# Tuning a nanobody against a sigma-70 region 4 protein

The target is an RNA polymerase sigma-70 region 4 domain-containing protein from Bacillaceae, and the sequence used here may be just one domain of it. The binder is a 119-residue nanobody.

Target sequence: MEGISKFEKDYPLETPEGVYALFVDYDHVKSSAYDKTDFDAVDLLIDFDKACSKVCKTERQGTAIYLVFTKHLTQREAAERMGISQQAIHQLIWNVINKVSQYYRSSMHSVNGGFKA

Starting nanobody: QVQLVESGGGLVQAGGSLRLSCAASGSIGSILRMGWYRQAPGKQRELVATIKRFGRTYYADSVKGRFTISRDNAKNTVYLQMNSLKPEDTAVYYCRHFIFSSGDFGEYWGQGTQVTVSS

Predicted starting complex, target first:
Amino acid sequence: MEGISKFEKDYPLETPEGVYALFVDYDHVKSSAYDKTDFDAVDLLIDFDKACSKVCKTERQGTAIYLVFTKHLTQREAAERMGISQQAIHQLIWNVINKVSQYYRSSMHSVNGGFKA
Amino acid sequence: QVQLVESGGGLVQAGGSLRLSCAASGSIGSILRMGWYRQAPGKQRELVATIKRFGRTYYADSVKGRFTISRDNAKNTVYLQMNSLKPEDTAVYYCRHFIFSSGDFGEYWGQGTQVTVSS
Repeated sequence: MEGISKFEKDYPLETPEGVYALFVDYDHVKSSAYDKTDFDAVDLLIDFDKACSKVCKTERQGTAIYLVFTKHLTQREAAERMGISQQAIHQLIWNVINKVSQYYRSSMHSVNGGFKA
Repeated sequence: QVQLVESGGGLVQAGGSLRLSCAASGSIGSILRMGWYRQAPGKQRELVATIKRFGRTYYADSVKGRFTISRDNAKNTVYLQMNSLKPEDTAVYYCRHFIFSSGDFGEYWGQGTQVTVSS
């Protein structure tokens, strides 16, 4: 069973879909990293957290991500807690997803990854 | 415009089995992750099991070895086979799907189905 190949296929982080998939699966990947000493999963999450910290410039963006993906609230429940509309929650999350994917598209030119298209 | 409908809940004696189903209908795009959550009275909702688009599964420690998540992609249906049920499994079970379609993401919840395990 190879862990590296599955992370690249499951989470193409240069795309919004891949970033969303990793947000959705974050707790599972984190649990696997610690329980099985999976250094590839640890590296993935360290890089992802760094990307998220660089793109989440407001407390509201961070709170929306936390409530929906870590606390597993519905977007409506997160909106009620934050005192904003459900559409605003969706926009906050979408902006983060898009910016994280842009971060990874820029990083595809890194020395370790070589050039990809 | 996605609707999730759970079925298969009910009353069962400890040690028994139930099979939950969650059928998705509507404008279904790419389903990234399907899952089951449960909520007992007065407690927070907790994750029970998930299955990703490509088949990888995850189970909460409390249900490992007793519960099996599976899916039928042709029917857009996910199942939770619950064996060796315990009173602690009593809860409302919700399915939740994470969907990416037409360049946008969405999460959807079913209305819930009651599972009651008597001792």

Numbering runs sequentially along each chain and follows no antibody scheme. The site on the target is mostly helical. It offers nonpolar surface at P16, Y20, A21, V24, W94 and I97, acidic groups at D10, E17, D25 and E77, histidines at 28 and 90, and a loop running from H72 to T74.

Every structure and outcome here comes from computational prediction, and none has been measured. Each round modifies the working design, meaning the best sequence so far, and is judged against it.

## Round 1: F100R and G103L

Both substitutions are in CDR3, where F100 lies against target P16, E17 and W94, and G103 grazes target W94. Should they be made, recognition of the target is predicted to deteriorate.

The variant has no reliable pose, so I cannot describe new contacts. A charged group may suit this largely nonpolar patch poorly, or leucine may crowd the loop where glycine needed no room. The pair is dropped.

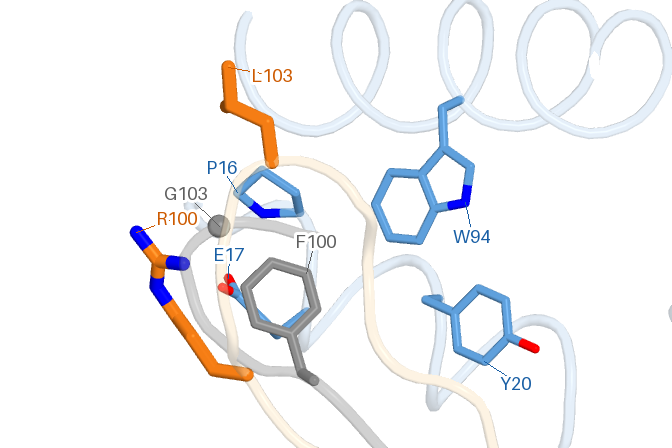
F100R and G103L near target P16, E17, Y20 and W94, with old side chains in gray, new ones in orange and target residues in blue. Each close-up shows one of several predicted models, with close polar atoms joined by dashes; the text counts only contacts that most of the models share.

## Round 2: F98W and F105N

In CDR3, F98 rests on target Y20 and V24, while F105 reaches target Y20, H90, I93, W94 and I97. The pair is computed to be unfavorable for binding.

Again the complex cannot be placed with confidence. Tryptophan may be too bulky, or a polar amide may sit badly among those hydrophobic residues, but the two effects cannot be separated. We keep the starting design.

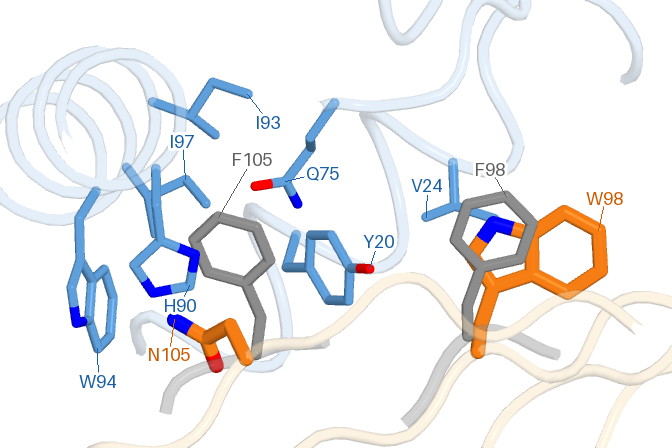
F98W and F105N, overlaid on the earlier pose, with target Y20, V24, H90, I93, W94 and I97.

## Round 3: S30R and L32I

In CDR1, S30 makes no consistent contact, and L32 leans on target E17 and Y20. The double variant is predicted to bind much more strongly than the working design.

R30 forms a salt bridge with target E17, and I32 retains the leucine's contacts while adding target A21. Next door, binder R33 now packs against target H28 but gives up its hydrogen bond to the backbone of target V24. A new charge pair and a closer fit to the helix are both plausible contributors. The two substitutions are carried forward together.

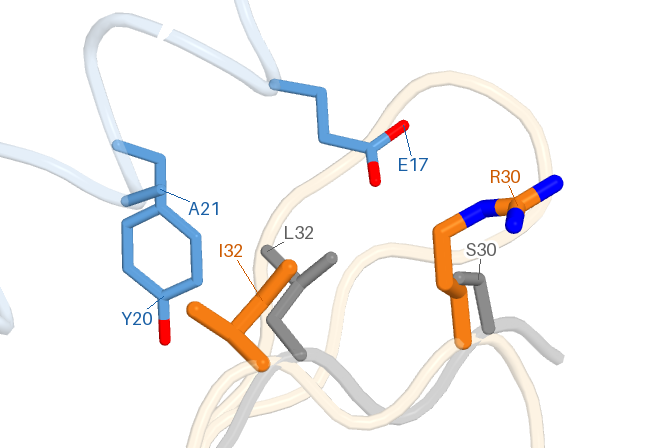
S30R and L32I beside target E17, Y20 and A21.

## Round 4: F105P

This replaces the CDR3 ring that contacts target Y20, H90, I93, W94 and I97. In silico, F105P should lower affinity considerably.

No dependable pose emerges. Proline both shrinks the side chain and restricts the backbone, and I infer that the loop, with its present neighboring residues, does not accommodate the change. It is not adopted.

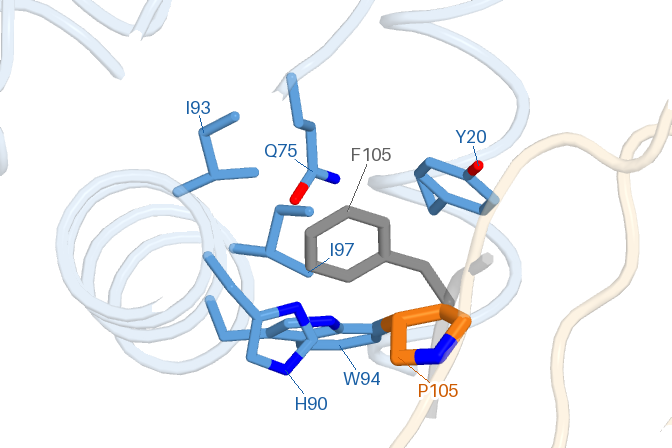
F105P with target Y20, Q75, H90, I93, W94 and I97.

## Round 5: R56S and F105P

The same proline, replacing the same phenylalanine contacts, is paired with a change at R56 in CDR2, which by now only brushes target D10. The sequence containing both is predicted to bind far more loosely.

The pose is again uncertain. Since F105P alone gives a similar result, we learn little about the serine, and the working design stands.

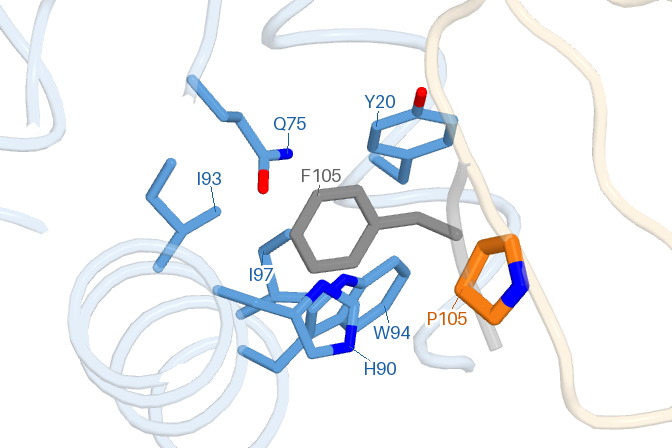
F105P among target Y20, Q75, H90, I93, W94 and I97.

## Round 6: S102G

S102 sits in CDR3 and has no persistent contact with the target. After S102G, the binder is expected to show a large loss in affinity.

Contacts do not explain this, and the variant gives no trustworthy pose. Glycine may loosen the loop that presents the neighboring interface residues. Serine stays.

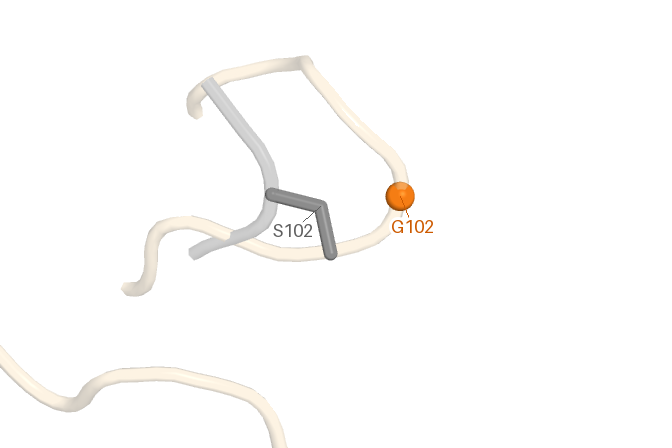
S102G, with no target residue close enough to be drawn.

## Round 7: F54L and D104E

F54 in CDR2 just reaches target K9, and D104 in CDR3 hydrogen-bonds to target H90. Should both be replaced in this way, predicted recognition deteriorates sharply.

There is no secure pose to inspect. Glutamate keeps the charge but is one methylene longer, which could misplace the carboxylate relative to the histidine. The leucine may also contribute, and neither is kept.

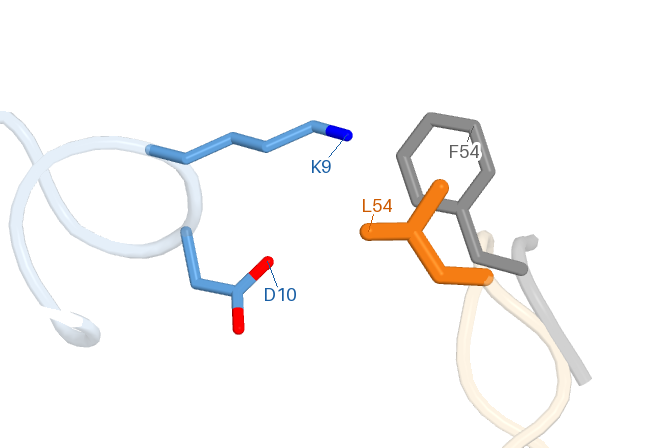
F54L, overlaid on the earlier pose, near target K9 and D10.

## Round 8: Y58L and F100I

Y58 in CDR2 lies against target H28, and F100 in the working design covers target P16, E17, Y20 and W94. The pair is modelled as strongly unfavorable for binding.

L58 and I100 touch the same target residues as their predecessors, but target H28 loses its packing with binder R33 and its hydrogen bond with binder T50. Aliphatic side chains can evidently reach these surfaces, though perhaps without the fit of a flat ring. Either substitution could be responsible, and both are discarded.

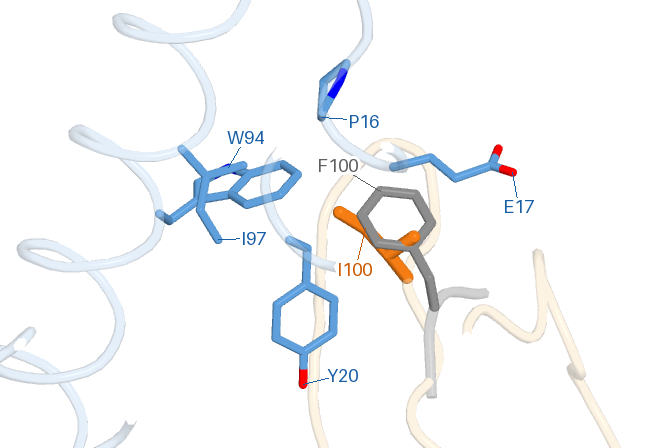
F100I against target P16, E17, Y20, W94 and I97.

## Round 9: R96I

At the base of CDR3, R96 hydrogen-bonds to the backbone of target V68. The R96I variant will presumably bind much more weakly than the working design.

Its pose is unresolved. Isoleucine has neither the reach nor the side-chain donors to serve that backbone carbonyl, which is a likely reason. Arginine is retained.

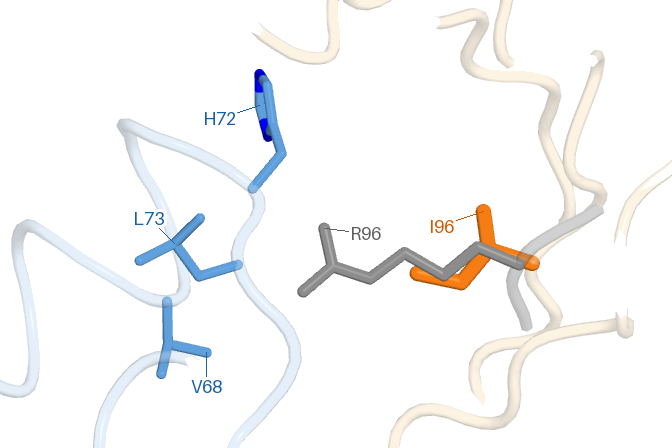
R96I, overlaid on the earlier pose, with target V68, H72 and L73.

## Round 10: I99L

I99 in CDR3 makes only glancing contact with target Y20. In silico, I99L should leave affinity essentially unaltered.

Leucine is just as peripheral, so the difference in branching probably goes unnoticed by the target. The working design keeps I99.

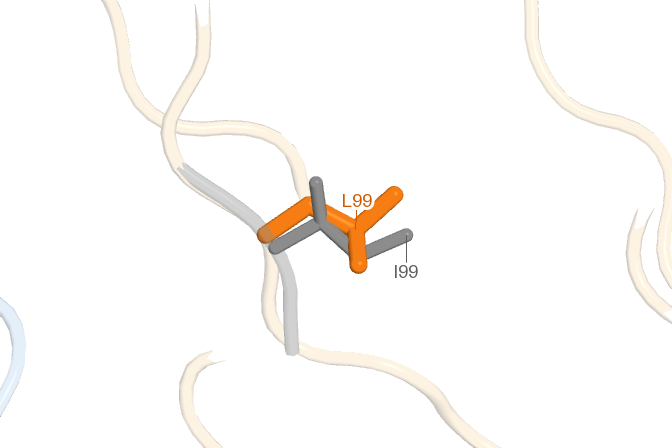
I99L, with no target residue within drawing range.

## Round 11: Y58F and F98L

Y58 packs against target H28, and F98 against target Y20 and V24. The sequence containing both substitutions is computed to bind far more loosely.

No convincing pose is found. One change removes a hydroxyl and the other an aromatic ring. Both positions have now appeared twice in losing pairs, which suggests caution without showing that either residue is essential. Neither change is taken up.

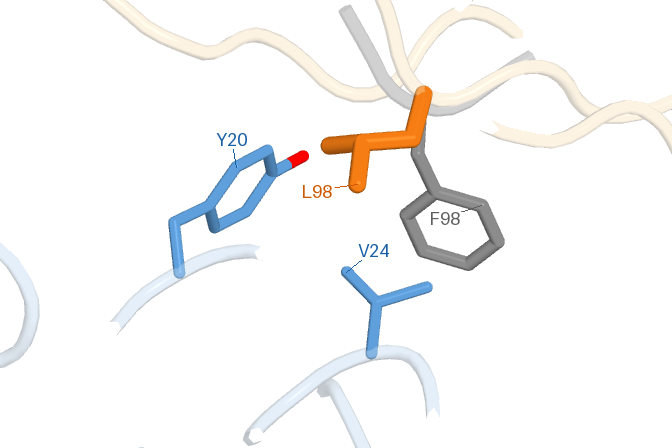
F98L, overlaid on the earlier pose, beside target Y20 and V24.

## Round 12: F105P and E107D

F105 still contacts target Y20, H90, I93, W94 and I97. Two residues along CDR3, E107 lightly touches target Y20, V68, L73, T74 and Q75. After this pair of substitutions, the binder shows a predicted gain in affinity.

P105 nestles against target Y20, W94 and I97, while D107 only skims target Y20, V68 and Q75. The comparison with round 4 is instructive, because the sequences differ only at position 107. Proline is costly alongside glutamate, yet part of an improvement alongside aspartate. Perhaps the shorter acid lets the stiffened loop settle, although the contacts do not establish this and E107D is never tested alone. Both enter the working design.

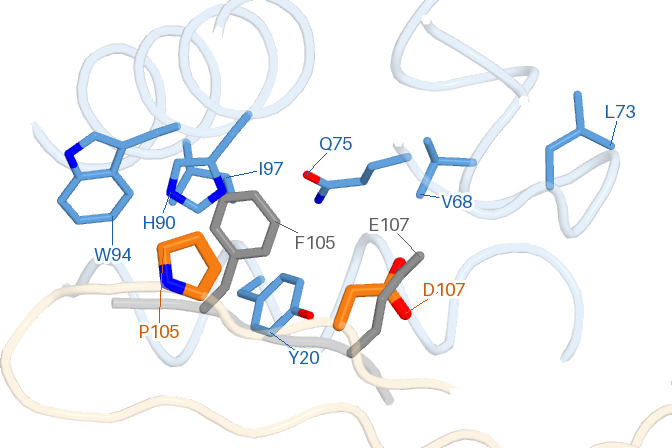
F105P and E107D with target Y20, V68, L73, Q75, H90, W94 and I97.

## Round 13: R56S

R56 in CDR2 has no stable contact in the current working design. Should R56S be made, recognition is predicted to improve.

Serine makes no stable contact either, so the interface offers no direct explanation. Removing a long, unpaired cation from a loop that also carries K52 and R53 might help. The substitution is kept, which shows why its presence in the losing pair of round 5 was weak evidence against it.

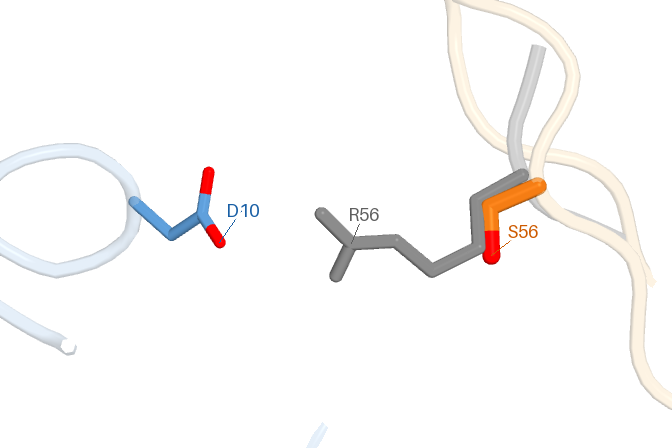
R56S near target D10.

## Round 14: I32V

I32 in CDR1 now fits against target E17, Y20, A21 and V24. I32V is predicted to be highly unfavorable for binding.

Valine holds on to target Y20 and A21 only. Binder R33 trades packing on target H28 for target D25, the hydrogen bonds from binder T50 to target H28 and from the binder P105 backbone to target H90 disappear, and binder D61 comes close to the like-charged target D35. Losing a single carbon seems to underfill this spot and disturb the wider interface. Isoleucine stays.

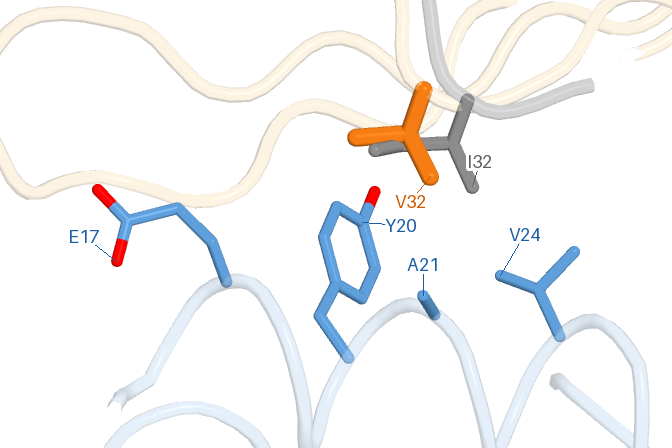
I32V against target E17, Y20, A21 and V24.

## Round 15: G106I

G106 in CDR3 hydrogen-bonds through its backbone to target Y20. The G106I variant is expected to bind much more weakly than the working design.

The model cannot settle on a pose. A beta-branched side chain probably obstructs the close approach, or disfavors the backbone conformation, that glycine allows. We keep the glycine.

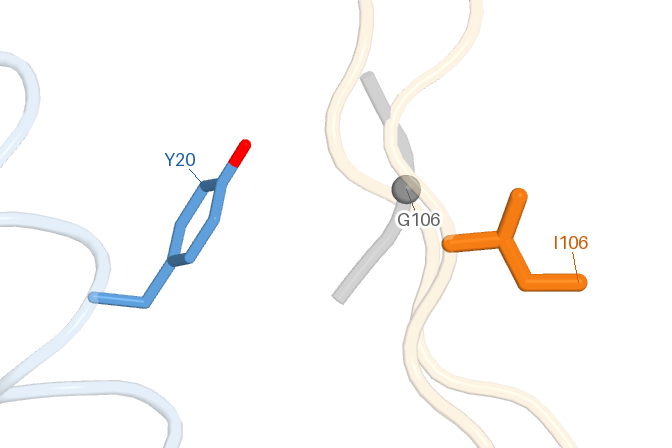
G106I beside target Y20.

## Round 16: F100L

F100 spans target P16, E17, Y20 and W94, and here it is changed on its own. In silico, F100L should lower affinity substantially.

Leucine is left with a faint contact to target E17, and the nanobody shifts. Binder Q44 picks up packing with target K71, and binder K52 with target D10 and Y11. Meanwhile binder R30 loses its salt bridge to target E17, and binder I32 comes away from target E17 and Y20. The ring appears to anchor the pose, consistent with the losses in the pairs containing arginine or isoleucine here. F100 is retained.

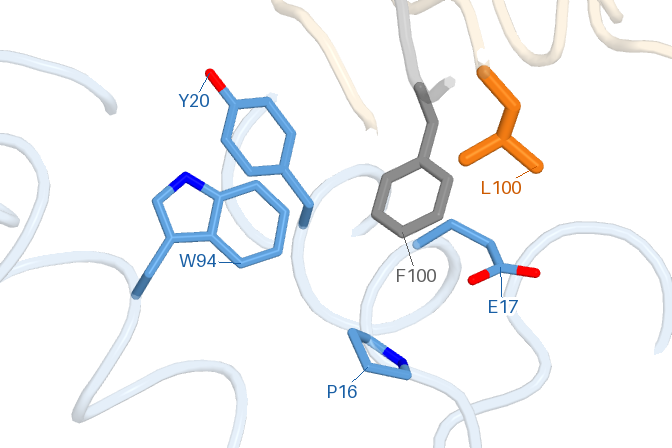
F100L with target P16, E17, Y20 and W94.

## Round 17: F54N and I99L

F54 in CDR2 now has no regular target contact, and I99 in CDR3 grazes target Y20. The sequence containing both substitutions is predicted to bind about as tightly as the working design.

N54 brushes target D10, and L99 remains marginal at target Y20. Binder P105 exchanges its backbone hydrogen bond to target H90 for a packing contact. Both substituted positions seem too peripheral to matter much here, and the working design is unchanged.

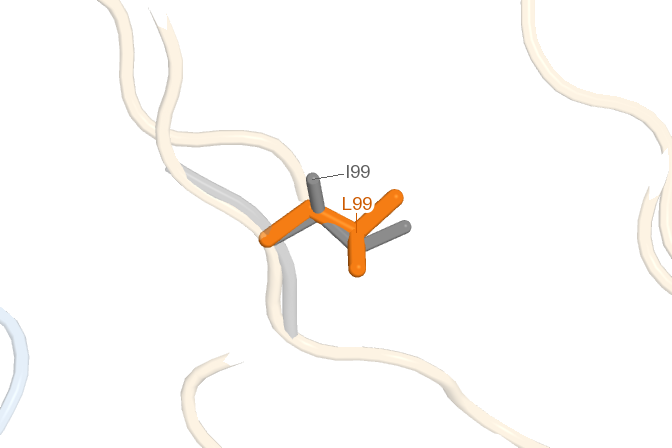
I99L, shown without target residues because none lies close enough.

## The resulting design and what the target favors

The best design is the one from round 13, carrying S30R, L32I, R56S, F105P and E107D. Its interface is modelled with confidence, and it is predicted to bind far better than the starting nanobody.

Final nanobody: QVQLVESGGGLVQAGGSLRLSCAASGSIGRIIRMGWYRQAPGKQRELVATIKRFGSTYYADSVKGRFTISRDNAKNTVYLQMNSLKPEDTAVYYCRHFIFSSGDPGDYWGQGTQVTVSS

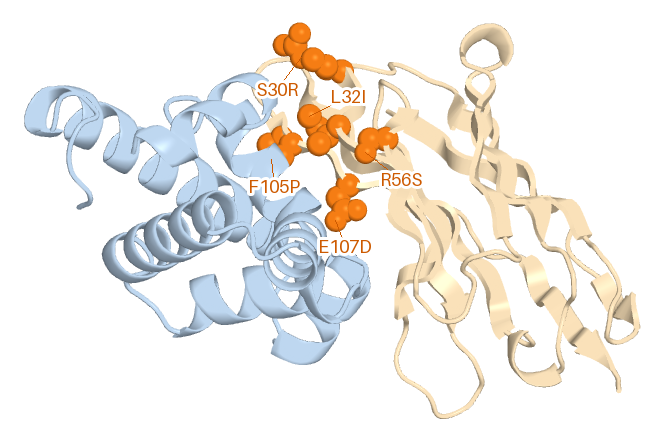
The final complex, with the target in pale blue, the binder in pale orange and side chains that differ from the start as orange spheres.

The predictions favor close nonpolar packing around target Y20. On the binder, that means phenylalanine at 100, reaching across to target W94, and isoleucine at 32 along the helix from target E17 to V24. F98 completes the cluster, though it is only tested in pairs. Proline at 105 suits target Y20, W94 and I97 when accompanied by aspartate at 107, and position 106 is best left as glycine.

Around this core, the models favor basic residues with definite partners: binder R30 with target E17, binder R33 and K52 with target D25, framework R45 with target E77, and binder R96 with the backbone of target V68. Binder T50 and Y58 engage target H28, binder D104 hydrogen-bonds to target H90, and framework Y37 and W109 cover the target loop at H72. Several of these contacts are never tested individually. Binder position 56 does better with serine than with an unpaired arginine, while 99 accepts leucine and 54 accepts asparagine alongside it.

The predictions argue against shrinking binder I32, replacing the F100 ring, removing the R96 donor, adding bulk at G106, putting glycine at 102, or introducing P105 while E107 remains.